Designing a nanobody against ModE

The target is the DNA-binding transcriptional regulator ModE from Bacillota, possibly a single domain of it.

Target sequence: MDHLRYHLTVRLYRQDKSFGPGPMRLLRGVEEGGSLHQAAEAMGMSYSKAWTLLRKLEKEWGFTLLDRQPGGPKGGGSVLTPEGRDLLERYEAMCAQVEQAAQKAFAQYFQ

Starting nanobody, numbered sequentially rather than by an antibody scheme: QVQLVESGGGLVQPGRSLRLSCAASGYTISNSGMAWYRQAPGKQRELVASIFGRGLTIYADSVKGRFTISRDNGKNTVYLQMNSLKPEDTAVYYCNVFNRDYWGQGTQVTVSS

The predicted pose of the binder on its target:
Amino acid sequence: MDHLRYHLTVRLYRQDKSFGPGPMRLLRGVEEGGSLHQAAEAMGMSYSKAWTLLRKLEKEWGFTLLDRQPGGPKGGGSVLTPEGRDLLERYEAMCAQVEQAAQKAFAQYFQ
Amino acid sequence: QVQLVESGGGLVQPGRSLRLSCAASGYTISNSGMAWYRQAPGKQRELVASIFGRGLTIYADSVKGRFTISRDNGKNTVYLQMNSLKPEDTAVYYCNVFNRDYWGQGTQVTVSS
């Protein structure tokens, strides 16, 4: 078993707040479960922190990431905006391309 | 509960083809990034192919032109068509929801004379 390994994190900045693994997992959790509160809880993050994080990203990026879904069965749910889904998909695609490059470089220099 | 079940692996000769399937339950694969990884003995798990919404696909250089990832959202299933197989493609292949900790148990592909 080879013990040498690497780990990669991609963070995007427009200003002060990064869009990275945390915001990505929050947005995917909302898409899967319809609730920011539940998505934050699944990550061990307070709802207040999750809400503040996403609001700052929305201000810095210039568009909303979540919309409220009024009138749902439990009320007060959330959905991704089209802009939020587009950002999330592009971020994930970038991460996949970066991983491909890292795998090649890792094999070249350390295997 | 999210389950990913890979199938379609086996022992094949170089130059032959295999098609892997990954059936998902407890998770709707539409609009999600889905990926195939592989792991050979003694090596780190590596990303082979990924597919995103609107049909964007990304491949490792070592498989580009030979492998094709696709999905059928109606069957909630992801596929990996593997053509022109080589001995270096020998590995356990895993289906994964990209950037999530949802993995299948893997299916063995062995390419040998």

All structures and changes in binding here are computed predictions, and none has been confirmed by measurement.

1. Q: Does R54F/Y59F make the binder stick better to the target? A: No, predicted binding is far worse. In CDR2, Arg54 forms salt bridges with the target's Asp86 and Glu89, whereas Phe54 finds no steady contact. Position 59 only grazes target Gln100 with either ring, so losing a positive charge beside an acidic patch is the likelier cause. The starting design remains the parent sequence.

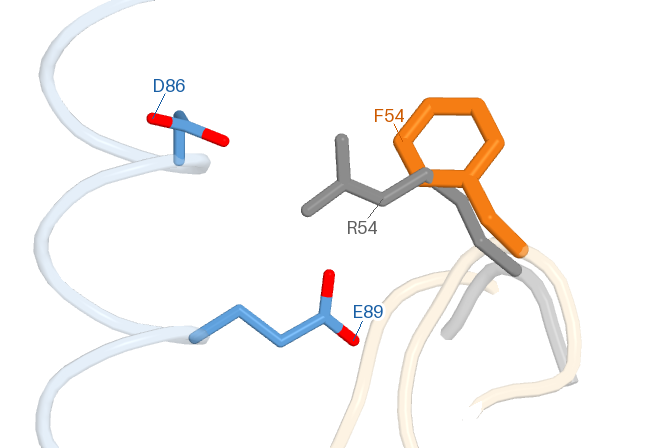
R54F near target Asp86 and Glu89, with the old side chain gray, the new one orange and target residues blue. In every panel, a dashed line is a polar contact in that particular model; some don't hold up in repeat predictions, and the text doesn't count them.

2. Q: How would S32W/G53Y change the interaction? A: It is predicted to weaken it greatly. In the parent sequence, CDR1's Ser32 brushes target Arg28, and the backbone of CDR2's Gly53 hydrogen-bonds to target Glu89. The mutant cannot be placed confidently on the target. Large rings replacing small residues may crowd the interface, though either substitution could be responsible.

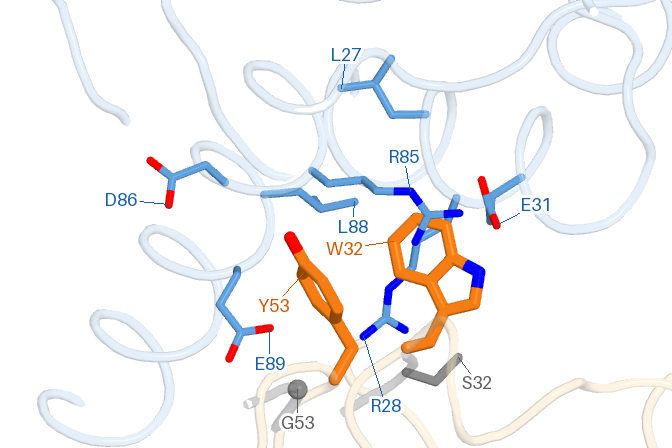
S32W/G53Y with target Arg28, Glu31, Arg85 and Glu89.

3. Q: Good or bad for binding: S32A/I58V? A: Good, by prediction, and this mutant becomes the parent sequence. Ala32 grazes target Arg28 as serine did. In CDR2, Val58 keeps isoleucine's packing against target Ala93 and Gln97 and adds Ala96, while framework Gln44 and Glu46 lose their packing. The shorter side chain may sit more snugly against the helix, but the contacts do not clearly explain the gain.

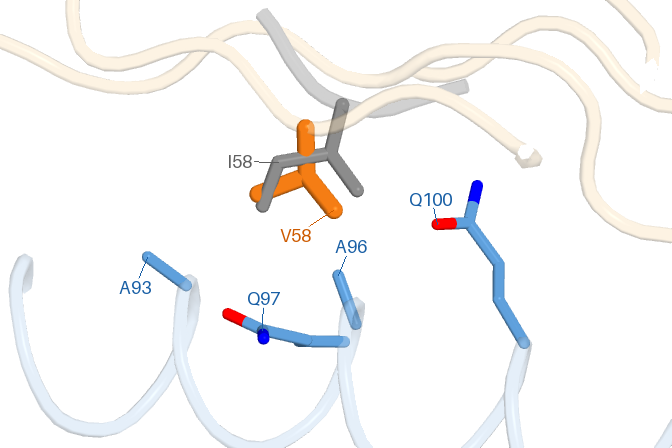
I58V with target Ala93, Ala96, Gln97 and Gln100.

4. Q: Imagine a binder differing from the parent sequence only by F98Y/N99L. How would its affinity compare? A: Predicted affinity is higher, and both CDR3 substitutions are carried forward. Tyr98 preserves the ring's packing on target Glu92, Cys95 and Ala96, adding hydrogen bonds to Glu99 and the backbone of Cys95 and Ala96. Leu99 touches target Met24, as asparagine did, and also reaches Cys95, a good match for a hydrophobic side chain. Either may contribute, and together they outweigh Val58 losing touch with target Ala93.

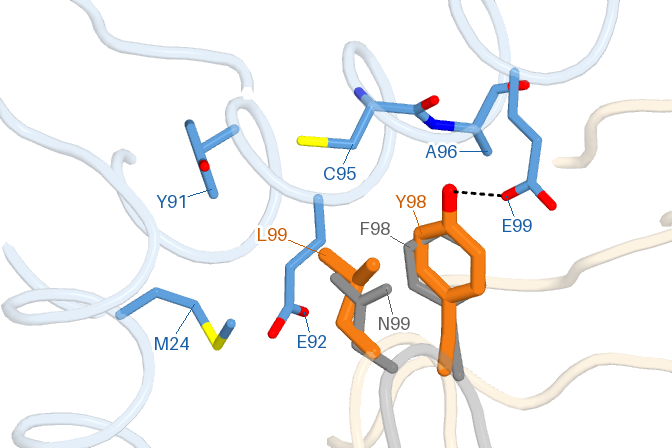
F98Y/N99L with target Met24, Glu92, Cys95, Ala96 and Glu99.

5. Q: Does Y98W/Y102W retain, exceed or fall short of the parent sequence's binding? A: It falls far short in the prediction. Trp98 packs on the same target residues but loses tyrosine's hydrogen bonds. Also in CDR3, position 102 gives up its faint contact with target Glu32. Framework Tyr37 parts from target Glu99, and Leu99 from target Cys95, suggesting that the larger rings unsettle their neighbours.

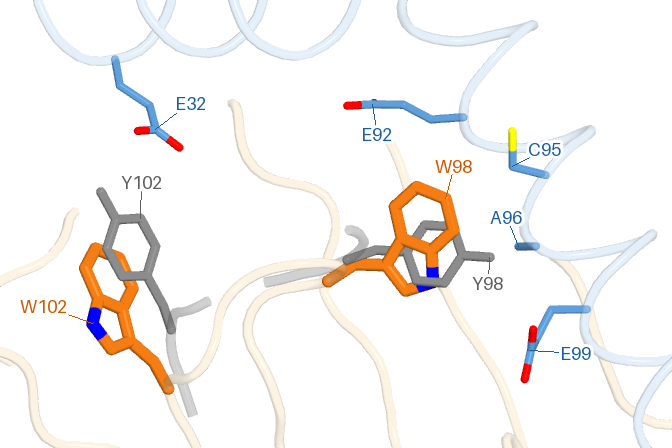
Y98W/Y102W with target Glu32, Glu92, Cys95, Ala96 and Glu99.

6. Q: Would Y27K/G33L/Y59S/L99F help the binder hold on? A: No, modelled binding is much worse, with no reliable binding position. The mutant removes CDR1's Tyr27, which packs against and hydrogen-bonds to target Glu32, and enlarges Leu99 beside target Met24 and Cys95. Gly33 and Tyr59 had only marginal contacts. With changes in every CDR, no single substitution can be blamed.

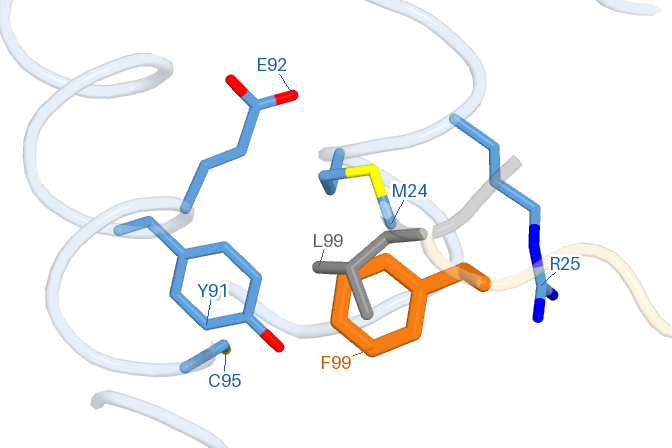
L99F with target Met24, Arg25, Tyr91, Glu92 and Cys95.

7. Q: What would S50E/Y98D do to the interaction? A: It is expected to weaken it sharply, and no dependable complex emerges. CDR2's Ser50 lies just within reach of target Ala96, while Tyr98 packs and hydrogen-bonds nearby. Removing the ring and bringing acids toward target Glu92 and Glu99 probably trades packing for repulsion.

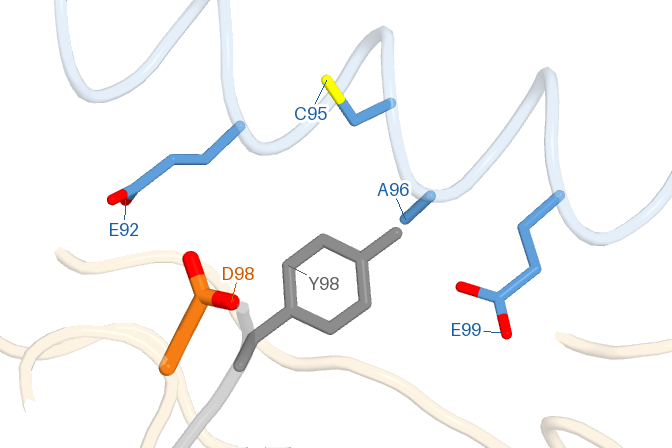
Y98D, laid onto the earlier design's pose, with target Glu92, Cys95, Ala96 and Glu99.

8. Q: Is N31F/G53P good or bad for binding? A: Neither, as predicted binding stays about the same, and the parent sequence stands. CDR1 position 31 hydrogen-bonds to target Arg28 through its backbone, so the bond survives the swap. Pro53 packs against target Glu89, which glycine now only skims, and Leu99 gains contact with target Glu92. The extra packing brings no evident net benefit.

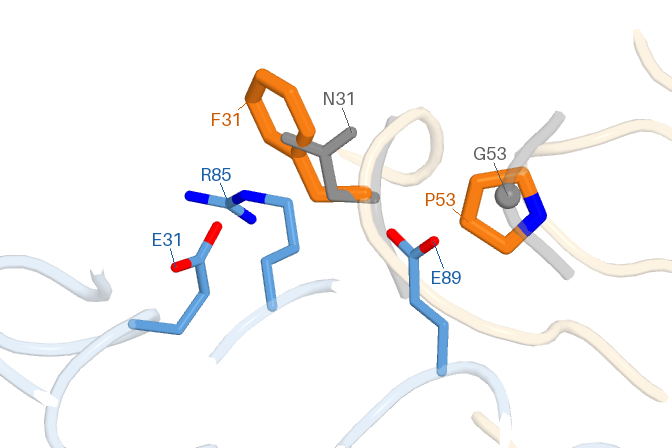
N31F/G53P with target Glu31, Arg85 and Glu89.

9. Q: How would the affinity of a Y27N/S50M mutant compare with that of the parent sequence? A: Computed affinity is far lower. Asn27 loses both the packing and the hydrogen bond that tyrosine made with target Glu32. Met50 now presses on target Ala96, but framework Leu47 loses that contact and Tyr37 leaves target Glu99. New contacts from binder Asn31 and Phe52 do not compensate. Both a missing anchor and crowding at position 50 are plausible causes.

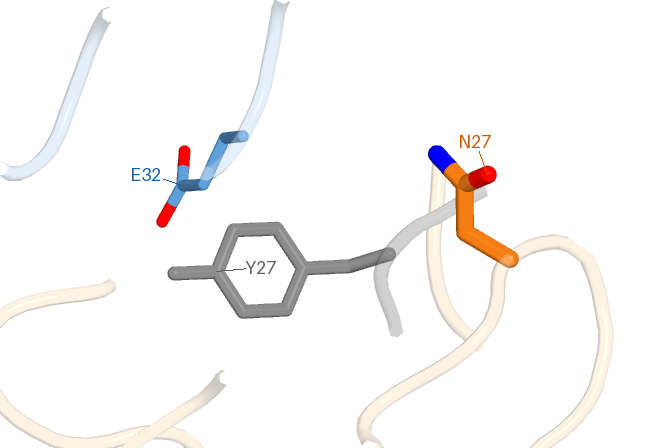
Y27N with target Glu32.

10. Q: Does G53R/R100Y match, beat or trail the parent sequence? A: It is predicted to trail it. Arg53 forms a salt bridge with target Glu31 and a hydrogen bond to the backbone of Arg85, but lies against that residue's like charge. In CDR3, Tyr100 exchanges arginine's salt bridge to target Glu32 for packing on Met24 and Arg28. Repulsion and the lost bridge may outweigh the added contacts.

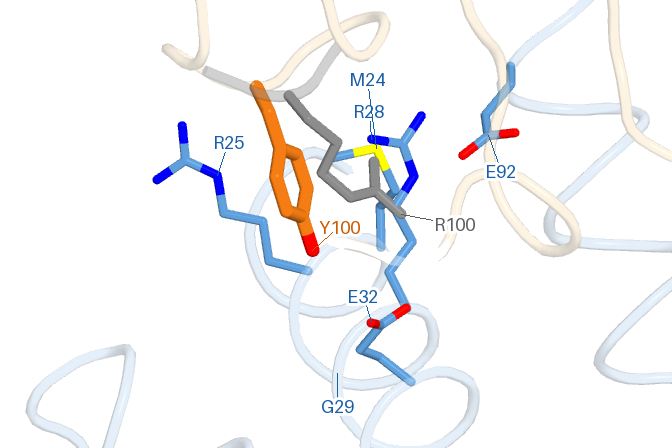
R100Y with target Met24, Arg28, Glu32 and Glu92.

11. Q: Does N31R/G33A/F52D/G53S make the binder stick better? A: Yes, predicted binding improves, making this the new parent sequence. Arg31 keeps the backbone bond to target Arg28 and packs on Glu31 and Arg85, despite the latter's like charge. Ser53 hydrogen-bonds to target Glu89, while Ala33 remains marginal. Asp52 gives up phenylalanine's packing on target Glu92, Ala93 and Ala96, so that ring is dispensable in this combination. Framework contacts also shift, with Gln44 and Asp61 gaining and Leu47 losing. No substitution can take the credit alone.

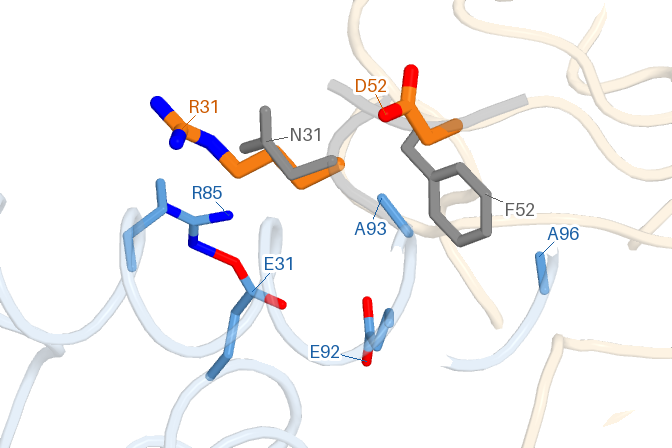
N31R/F52D with target Glu31, Arg85, Glu92, Ala93 and Ala96.

12. Q: How would S53R/L99G affect the interaction? A: The prediction is that it weakens it. Arg53 replaces serine's hydrogen bond to target Glu89 with a salt bridge, but again approaches the positive Arg85. Gly99 has no side chain to reproduce leucine's packing on target Met24, Glu92 and Cys95. That loss and the repulsion may both matter, even though binder Arg31 gains a salt bridge to target Glu31.

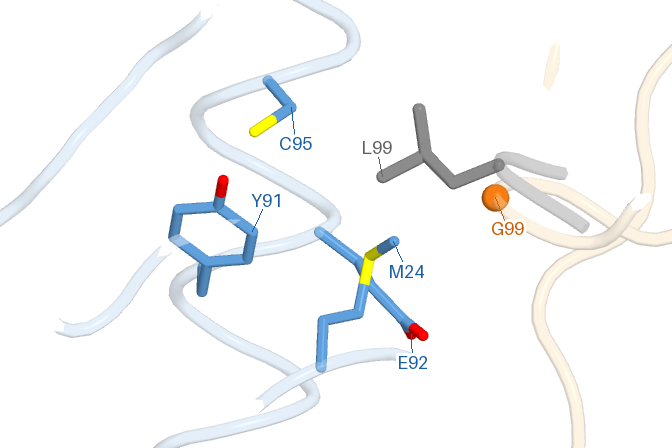
L99G with target Met24, Tyr91, Glu92 and Cys95.

13. Q: Good or bad for binding: Y98I/R100Y? A: Very bad in the model, which finds no convincing way to seat the mutant. Isoleucine cannot supply Tyr98's hydrogen bonds around target Cys95, Ala96 and Glu99, and tyrosine cannot supply Arg100's salt bridge to target Glu32. Removing both polar anchors probably leaves CDR3 poorly held.

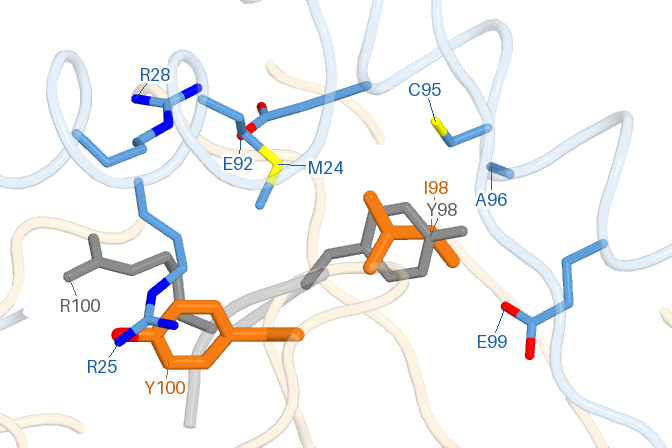
Y98I/R100Y with target Met24, Arg28, Cys95, Ala96 and Glu99.

14. Q: Suppose the parent sequence takes on Y98W/L99D. Where would its affinity stand? A: Far lower, by prediction, with no trustworthy bound structure. Trp98 again removes the tyrosine hydroxyl. Asp99 puts a negative charge where leucine met the target's hydrophobic Met24 and Cys95 and acidic Glu92, which is likely a poor match for all of them.

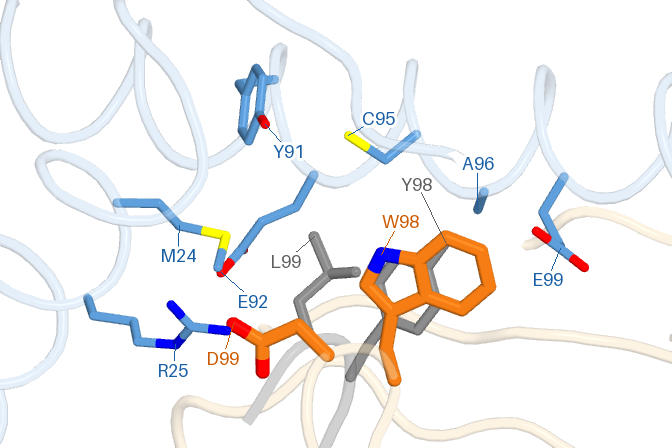
Y98W/L99D with target Met24, Glu92, Cys95, Ala96 and Glu99.

15. Q: Does S53R/V58Y retain, exceed or fall short of the parent sequence's binding? A: Predicted binding falls well short. Arg53 once more bridges to target Glu89 while sitting near Arg85. Tyr58 keeps valine's packing on target Ala96 and Gln97 and adds a hydrogen bond to Gln97, but loses Gln100. Framework Asp61 also stops packing on target Lys104. The ring may be too bulky here, although Arg53 could share the blame.

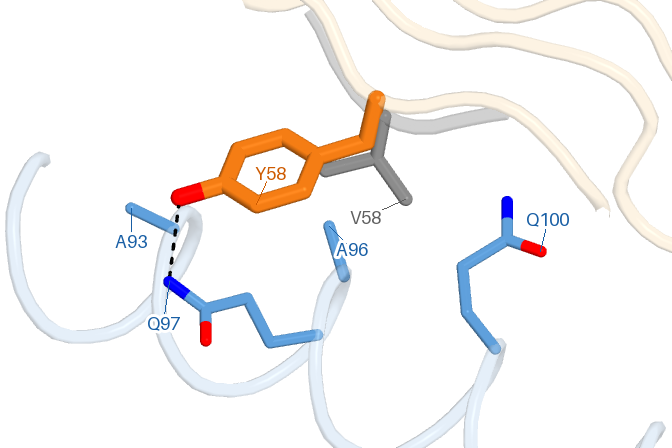
V58Y with target Ala93, Ala96, Gln97 and Gln100.

16. Q: Would S50D/L99R give the binder a better grip? A: No, computed binding is much worse, and the mutant's placement is uncertain. Asp50 brings a charge close to target Ala96, and Arg99 replaces the leucine lying against target Met24 and Cys95. Although arginine might pair with target Glu92, burying charges against these nonpolar residues is probably costly.

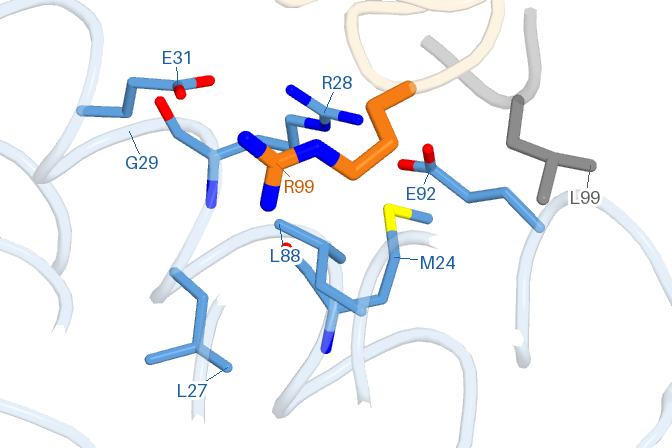
L99R, laid onto the earlier design's pose, with target Met24, Arg28, Glu31 and Glu92.

17. Q: How would R54K/V58Q/Y98M/L99K change the interaction? A: It is predicted to weaken it severely, leaving no credible complex. Arg54 by now only grazes target Glu89 and Ala93, and lysine keeps its charge. The other substitutions remove Val58's compact packing, Tyr98's ring and hydroxyl, and Leu99's hydrophobic fit. These seem the likelier causes, but their effects cannot be separated.

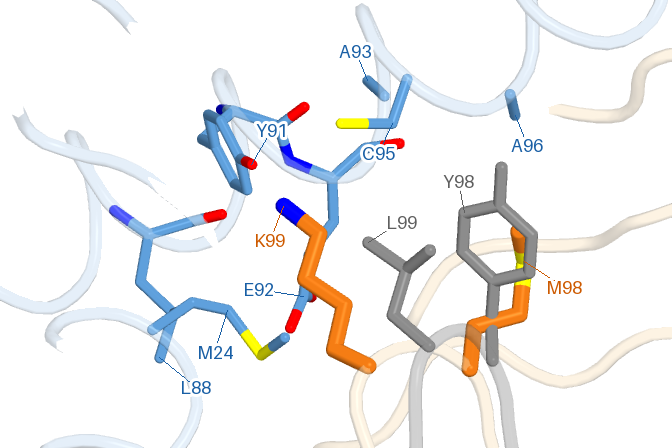
Y98M/L99K, laid onto the earlier design's pose, with target Met24, Glu92, Cys95 and Ala96.

The best design is mutant 11, which carries N31R/S32A/G33A/F52D/G53S/I58V/F98Y/N99L. It is predicted to bind far better than the starting nanobody, with a confidently modelled interface.

Final sequence: QVQLVESGGGLVQPGRSLRLSCAASGYTISRAAMAWYRQAPGKQRELVASIDSRGLTVYADSVKGRFTISRDNGKNTVYLQMNSLKPEDTAVYYCNVYLRDYWGQGTQVTVSS

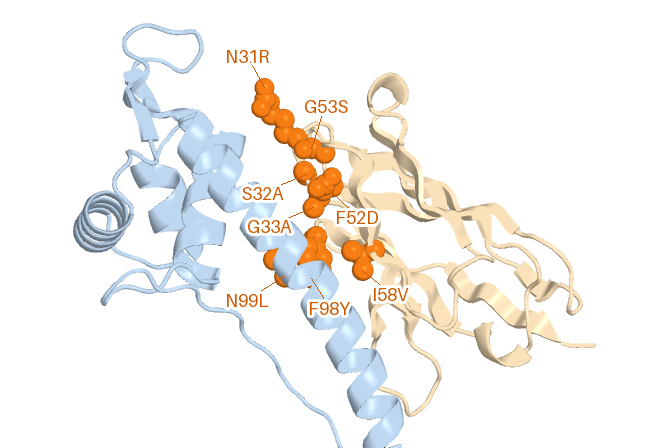
The final complex, with the target pale blue, the binder pale orange and side chains that differ from the start as orange spheres.

What does this target want from a binder? In CDR3, the predictions favor Tyr98, which packs on target Cys95 and Ala96 and hydrogen-bonds to Glu99, alongside a medium-sized hydrophobic Leu99 against target Met24 and Cys95. They favor surrounding target Glu32 with Tyr27 and the positive Arg100. In CDR2, they favor a compact Val58 against the target helix and a small hydrogen-bonding Ser53 by target Glu89, with position 54 kept positive. Position 31 bonds through its backbone and tolerates varied side chains. Framework Tyr37, Gln44, Leu47 and Asp61 complete the modelled interface.

The predictions disfavor mutants that replace Tyr27, Tyr98 or Arg100, put a charge at 99, place an acid or methionine at 50, bring arginine at 53 near target Arg85, or add large rings at 32, 53 or 58. Because every mutant combines substitutions, these preferences are inferences, best supported where they recur, as at positions 98 and 99.